Biochemist: A tryptophan sits near the end of one strand in this site, among other aromatic side chains. It belongs to our target, a UPAR/Ly6 domain-containing protein from Boreoeutheria, and the binder is a 67-residue miniprotein.

The target sequence: MRGQEQILEKIASKCYFSASTGDELSVDDRHLPEIIQCRTCHIQFPREKCSRGRGLCIAVKEEACTTGKIFKNDGTLWLTFRGCLKNCANVNNIKWSVYLVNFRCCRSHDLCNEDI

The starting binder: MSERIAYIRSVLREFKRELKKSGASIPSLIKKIIKKLIRVLKRLLKEEGEDEDEEEEEEEEEEEEED

A model of the two together, with the target as the first chain:
Amino acid sequence: MRGQEQILEKIASKCYFSASTGDELSVDDRHLPEIIQCRTCHIQFPREKCSRGRGLCIAVKEEACTTGKIFKNDGTLWLTFRGCLKNCANVNNIKWSVYLVNFRCCRSHDLCNEDI
Amino acid sequence: MSERIAYIRSVLREFKRELKKSGASIPSLIKKIIKKLIRVLKRLLKEEGEDEDEEEEEEEEEEEEED
Repeated sequence: MRGQEQILEKIASKCYFSASTGDELSVDDRHLPEIIQCRTCHIQFPREKCSRGRGLCIAVKEEACTTGKIFKNDGTLWLTFRGCLKNCANVNNIKWSVYLVNFRCCRSHDLCNEDI
Repeated sequence: MSERIAYIRSVLREFKRELKKSGASIPSLIKKIIKKLIRVLKRLLKEEGEDEDEEEEEEEEEEEEED
């Protein structure tokens, strides 16, 4: 009784911890590519093309393509950035001071973060 | 052109100020992102600004290695 229950608790704790860190549970990789190319852009101002750092990065197993956006508290877009992010999760409204940060993540295909 | 540079400077100043004010309450990931953005903004100013011959006004550059 004790051994089996302890093993189950350790497995559940591990899964729970992973979900907590990424805010999303990782699903199996059978339907996702092992590596993908992602668009990079170190900084992009609203309604402009990428100002610096436009290129490609390679997202490996624990990474995904990401697009991050920083908004002012009134909802106005301040900055956008794109790249590869380890343990990426779709998260809205991460508060930092008077700003909100949104992340979007994808691993569906090369350059999937270009449109998000 | 000079308006864009002024805008970039104001964003840089804002991020530096907010990073300092947020201190330990900022999530580690966000802190890293903001520090990287500050570095990128500084480089943009060198490339688009009055040219790179202007001093960066940066003796303390920012202790990025501390992270």

Structural biologist: That is the target's Trp96, and two binder helices lie across the strands around it. Every structure and outcome here is a computed prediction, not an experimental measurement.

Biochemist: In the first trial, in what direction, if any, would S22H move predicted binding?

Structural biologist: It stays about level, so the start remains the running best. On helix 1, Ser22 grazes the target's Trp96, while histidine only brushes Ser97. Binder Glu14 and Glu18 also stop packing on the target's Tyr99 and Trp96, respectively.

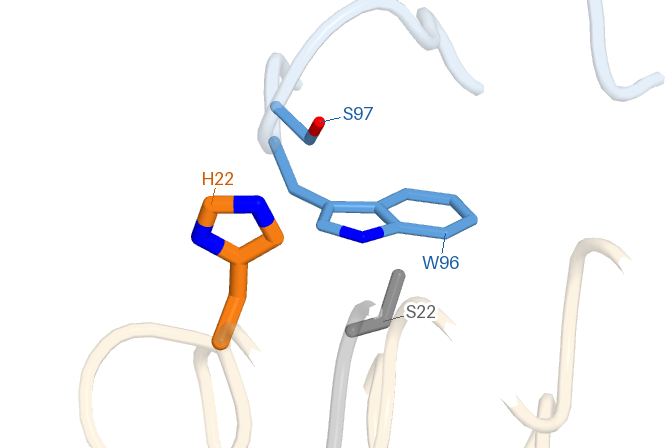
S22H beside target Trp96 and Ser97, with the old side chain gray, the new one orange and target residues blue. In every panel, a dashed line is a polar contact in that particular model; the text follows the consensus of the predictions, so the two can differ.

Biochemist: Which way does predicted affinity move with I30V+E47K?

Structural biologist: Hardly at all, and neither is kept. On helix 2, the shorter Val30 holds the target's Ile94 and Trp96 but loses Val101 and Phe103. Lys47 replaces a salt bridge to the target's Arg52 with neighboring like charges. The contacts don't explain why this costs so little.

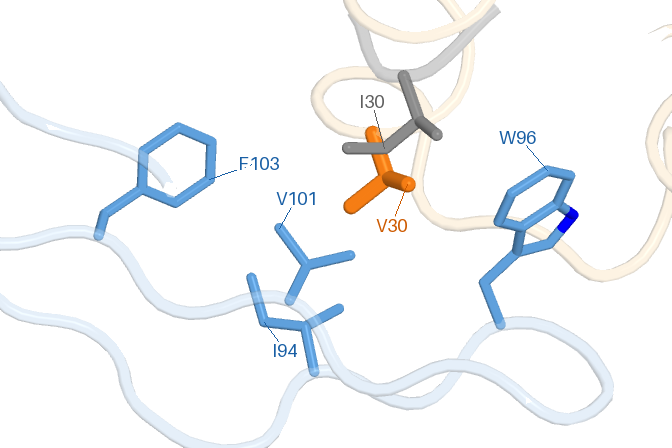
I30V with target Ile94, Trp96, Val101 and Phe103.

Biochemist: Does R4Q+I33Y make a better binder in the prediction?

Structural biologist: No, a worse one, with no reliable placement. Binder Arg4 packs on the target's Phe45, pairs with its Glu48 and hydrogen-bonds to Ser51, while Ile33 rests on the target's Phe81 and Phe103. Either the lost charge or the bulky tyrosine could be responsible.

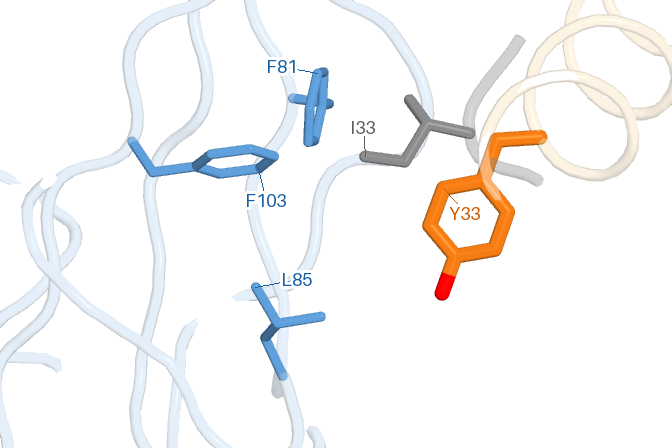
I33Y laid onto the earlier pose, with target Phe81, Leu85 and Phe103.

Biochemist: Where would E18L+S25Q+I33R take modelled binding?

Structural biologist: Upward, giving a new running best. Leu18 gives up glutamate's hydrogen bond to the target's Ser97 and nestles among Trp78, Trp96 and Tyr99, rings that suit a nonpolar partner. Gln25, where serine had no lasting contact, reaches the target's Trp96 and Ser97 backbone. Arg33 keeps the target's Phe81, leaves Phe103 and hydrogen-bonds to the His42 backbone. Binder residues 19 and 22 also engage Trp96. The gain belongs to the set.

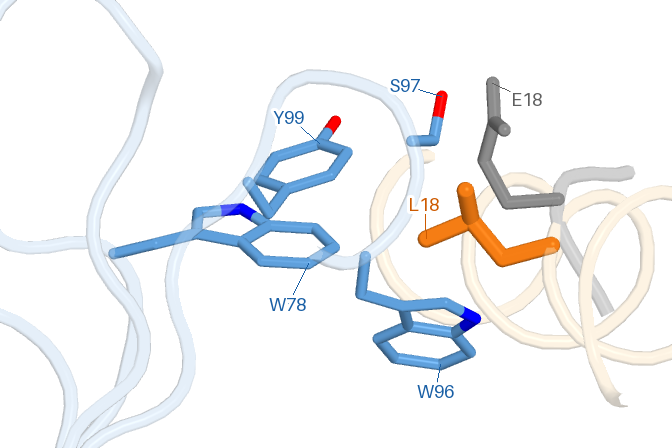
E18L with target Trp78, Trp96, Ser97 and Tyr99.

Biochemist: How does predicted affinity shift with R4E+E14L+V40L?

Structural biologist: Sharply downward, with no dependable pose. Glu4 would put an acid beside the target's Glu48, and Leu14 cannot make glutamate's hydrogen bond to the target's Tyr99. Leu40 might crowd the target's His42, Ile43 and Arg52, where valine fits. Any of these could contribute.

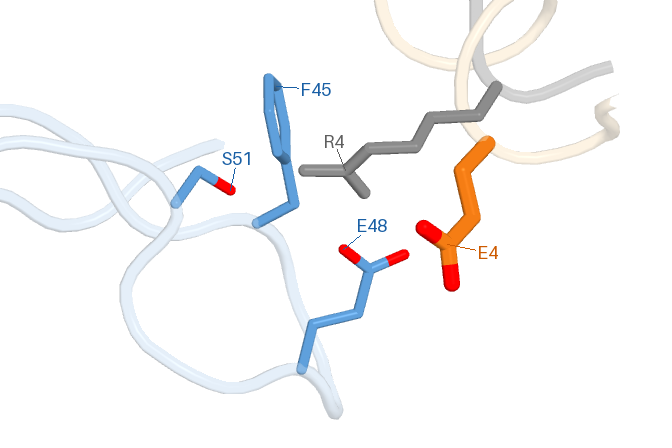
R4E laid onto the earlier pose, with target Phe45, Glu48 and Ser51.

Biochemist: Is L18V predicted to improve the binder?

Structural biologist: No, it makes it worse. Valine keeps only the target's Trp96, losing Trp78 and Tyr99. Binder Leu19 and Ser22 also let go of Trp96, and Gln25 loses its hydrogen bond. This aromatic cluster seems to need leucine's reach as well as its nonpolar character.

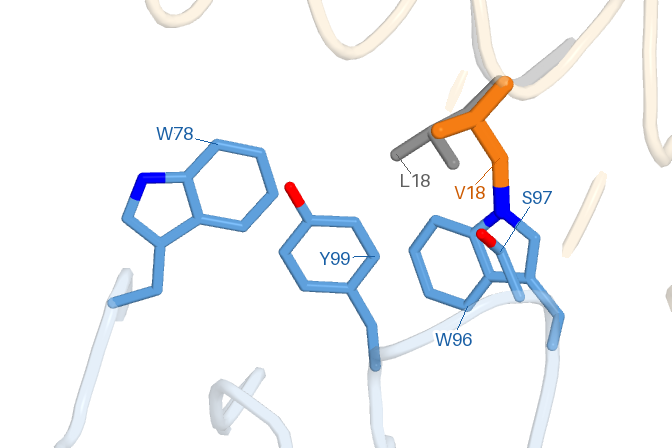
L18V with target Trp78, Trp96, Ser97 and Tyr99.

Biochemist: In what direction, if any, would S22H move predicted binding now?

Structural biologist: Upward, and it joins the running best. His22 preserves the backbone hydrogen bond to the target's Trp96 and adds packing on Ser97. The same substitution was neutral earlier, so the intervening changes probably position the ring to be useful.

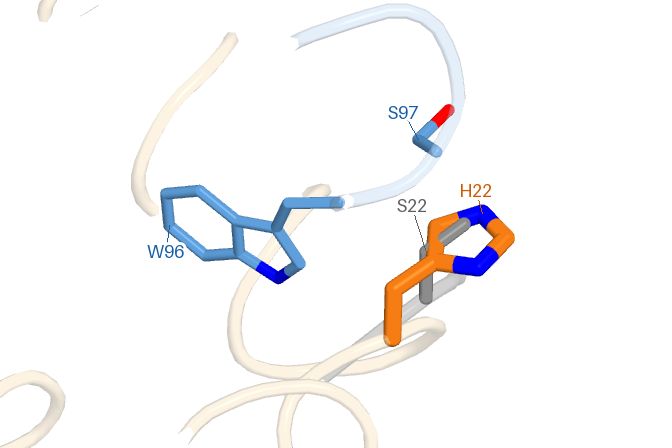
S22H with target Trp96 and Ser97.

Biochemist: Which direction does computed affinity take with E47H?

Structural biologist: It stays roughly put, so Glu47 remains. Histidine only skims the target's Arg52, and binder Ile8 slips off the target's Phe45. As the lysine variant suggested, this salt bridge appears dispensable.

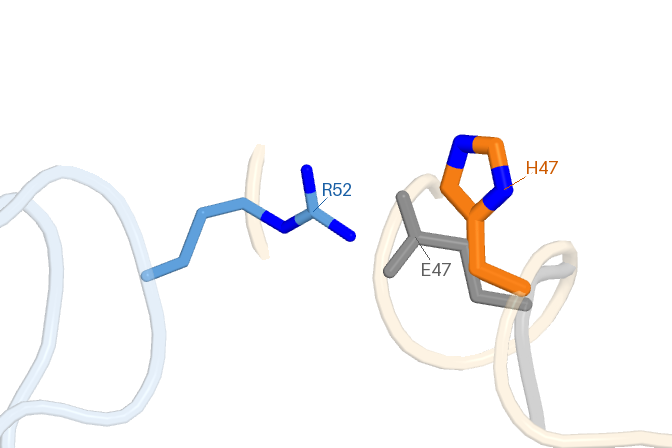
E47H with target Arg52.

Biochemist: Does V11W+R33V give a better predicted binder?

Structural biologist: No, a poorer one. On helix 1, Trp11 packs on the target's Trp78 as valine does, finding no new partner. Val33 lies against the target's Phe81, Leu85 and Phe103 but cannot hydrogen-bond to the His42 backbone. Binder Arg4 also loses its bond to the target's Ser51. Nonpolar packing may not repay those bonds, though the tryptophan could share the blame.

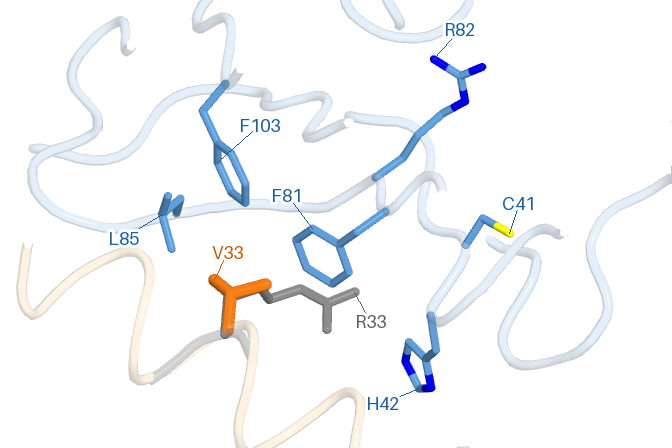
R33V with target Cys41, His42, Phe81, Arg82, Leu85 and Phe103.

Biochemist: Which way, if any, would L29Q+L44M push modelled binding?

Structural biologist: Strongly upward, making a new running best. Early in helix 2, Leu29 scarcely meets the target's Lys86 and Asn87. Glutamine packs on Leu85 and Phe103 and hydrogen-bonds to the Ala89 backbone, plausibly because its amide suits an exposed loop. Met44 lies on the target's Arg52, like the leucine it replaces, and binder Lys36 gains a hydrogen bond to the target's His42. Some packing elsewhere is lost, and neither substitution can take sole credit.

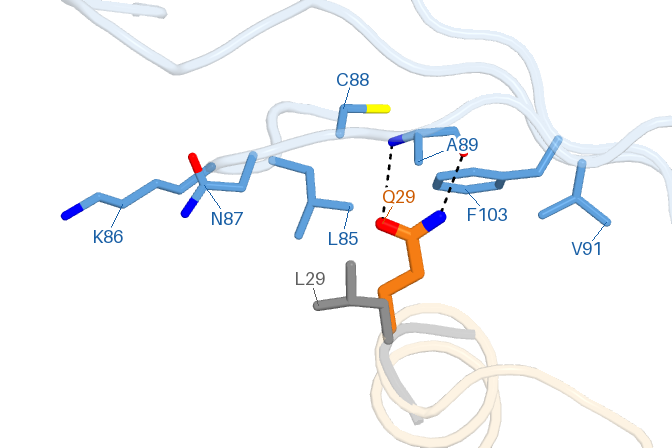
L29Q with target Leu85, Lys86, Asn87, Cys88, Ala89, Val91 and Phe103.

Biochemist: Where does predicted affinity go with Y7L+Q29K+L37Q?

Structural biologist: Far down, and the placement becomes uncertain. Leu7 removes the ring that rests on the target's Phe45. Lys29 swaps the loop-binding amide for a charge near the target's Lys86. Gln37 puts a polar group where leucine meets the target's Ile43 and Phe81. Their effects can't be separated.

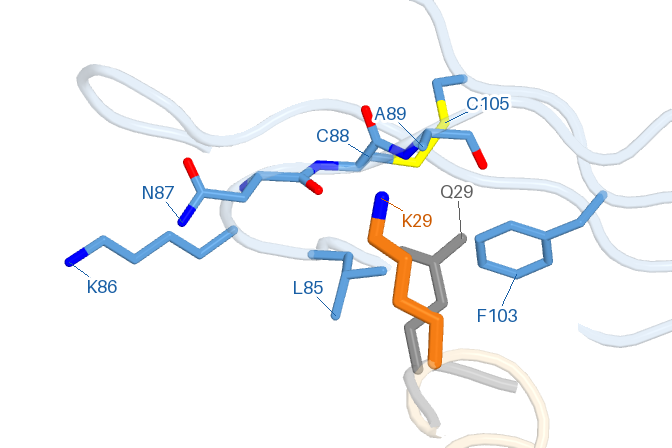
Q29K laid onto the earlier pose, with target Leu85, Lys86, Asn87, Cys88, Ala89, Phe103 and Cys105.

Biochemist: Does L41Y make a better binder, as modelled?

Structural biologist: No, a much worse one, without a trustworthy pose. Leu41, on helix 2, packs against the target's Ile43. A rigid ring with a hydroxyl is probably too large or too polar there.

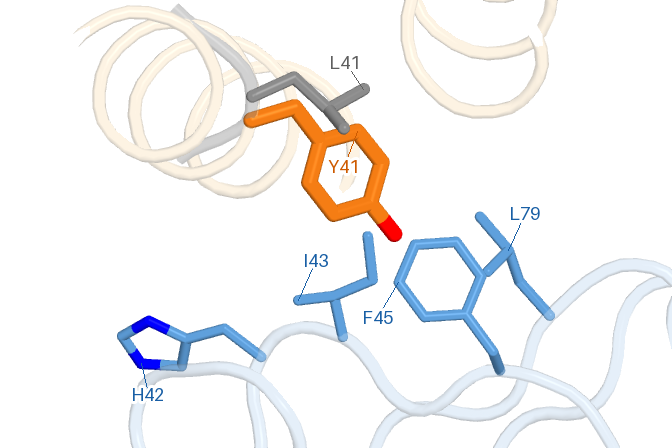
L41Y with target His42, Ile43, Phe45 and Leu79.

Biochemist: In what direction, if any, would I30M move predicted binding?

Structural biologist: Steeply downward, and no convincing pose emerges. Ile30 now sits against the target's Val91, Val101 and Phe103. Valine was tolerated in an earlier paired substitution, so this patch may prefer a compact, beta-branched side chain to a long, flexible one.

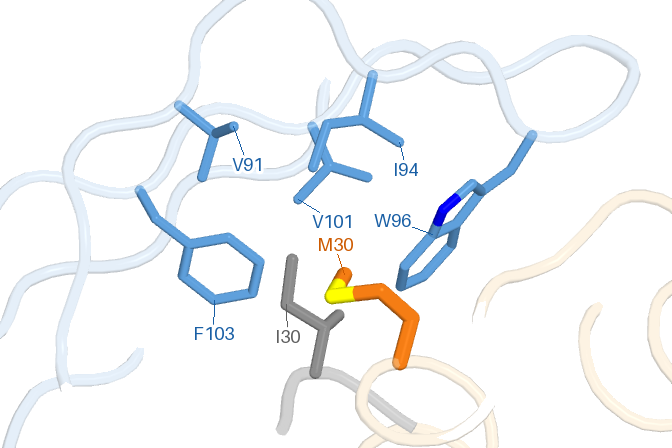
I30M with target Val91, Ile94, Trp96, Val101 and Phe103.

Biochemist: Which direction does expected affinity move with M44V?

Structural biologist: A long way down, again with no settled placement. Methionine, like leucine before it, lies along the target's Arg52. Valine may be too short to do so, and it is also less favorable in a helix.

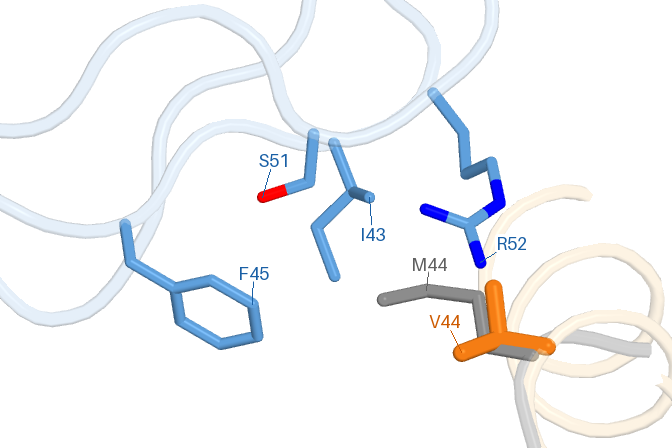
M44V laid onto the earlier pose, with target Ile43, Phe45, Ser51 and Arg52.

Biochemist: Is the binder predicted to be better with F15L+I26L?

Structural biologist: Yes, and this becomes the running best. Leu15 keeps phenylalanine's contacts with the target's Trp78, Leu79 and Trp96 but loses Ile70. In the binder's connecting loop, Leu26 packs on Trp96 as isoleucine does. Binder Val11 gains the target's Leu79, so helix 1 may sit more snugly, though the contacts explain little.

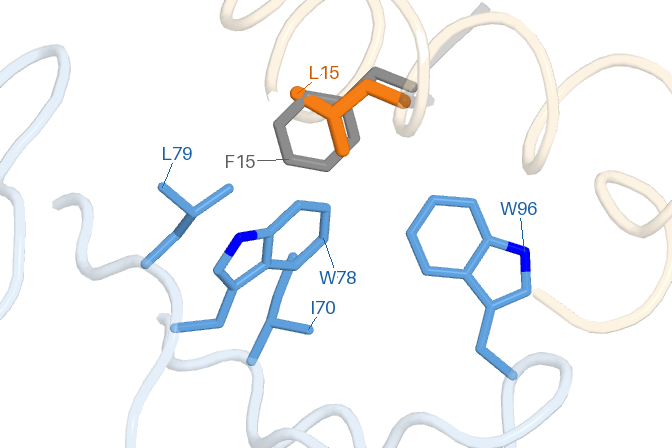
F15L with target Ile70, Trp78, Leu79 and Trp96.

Biochemist: How, if at all, would V11I+E48N move modelled binding?

Structural biologist: Not appreciably, so neither is kept. Ile11 adds the target's Phe45 to Trp78 and Leu79, and binder Leu41 and Met44 also reach Phe45. The binder's Glu48 only grazes the target's Arg52, and asparagine makes no stable contact. Extra contacts need not improve a prediction.

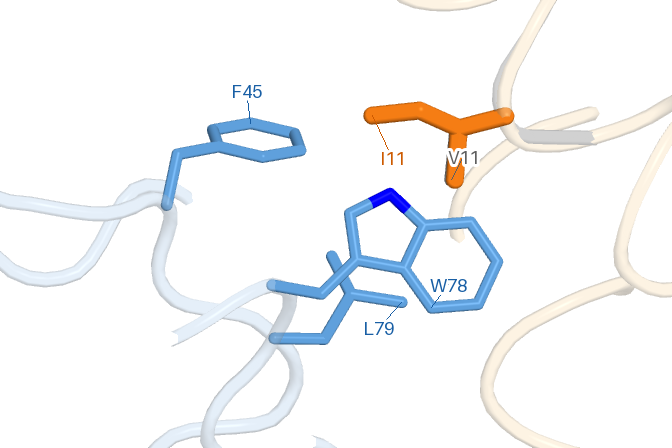
V11I with target Phe45, Trp78 and Leu79.

Biochemist: Which design is best overall, then?

Structural biologist: The one carrying F15L+E18L+S22H+S25Q+I26L+L29Q+I33R+L44M, which is predicted to bind far better than the start, with a confidently modelled interface.

Its sequence: MSERIAYIRSVLRELKRLLKKHGAQLPSQIKKRIKKLIRVLKRMLKEEGEDEDEEEEEEEEEEEEED

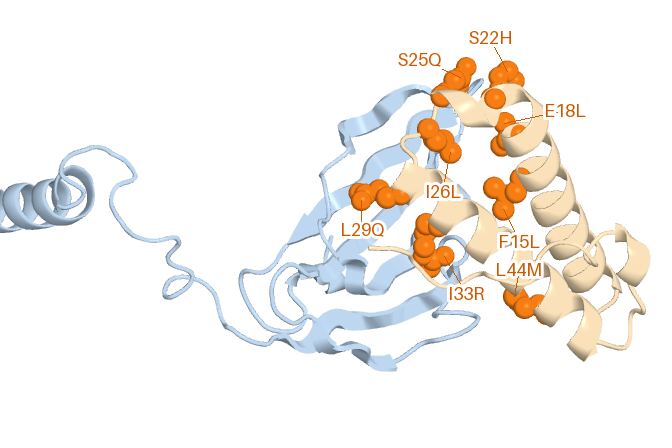
The final complex, with the target pale blue, the binder pale orange and side chains that differ from the start as orange spheres.

Biochemist: What does this target want from a binder?

Structural biologist: The predictions favor leucines at binder positions 15, 18, 19 and 26 around the target's Trp96 and neighboring rings, with His22 and Gln25 against its Ser97. Along helix 2, they favor a compact, branched residue at 30, leucines at 37 and 41, and a longer nonpolar side chain at 44. Binder Gln29 and Arg33 supply hydrogen bonds to the target's backbone, while Arg4, Tyr7 and Glu14 meet its Glu48, Phe45 and Tyr99, respectively. Support for many of these comes only from contacts or grouped substitutions, and binder position 47 appears tolerant.

The clearest things to avoid are valine at 18 or 44, methionine at 30 and tyrosine at 41. More tentatively, the predictions disfavor removing the positive charge at 4 or making 37 polar.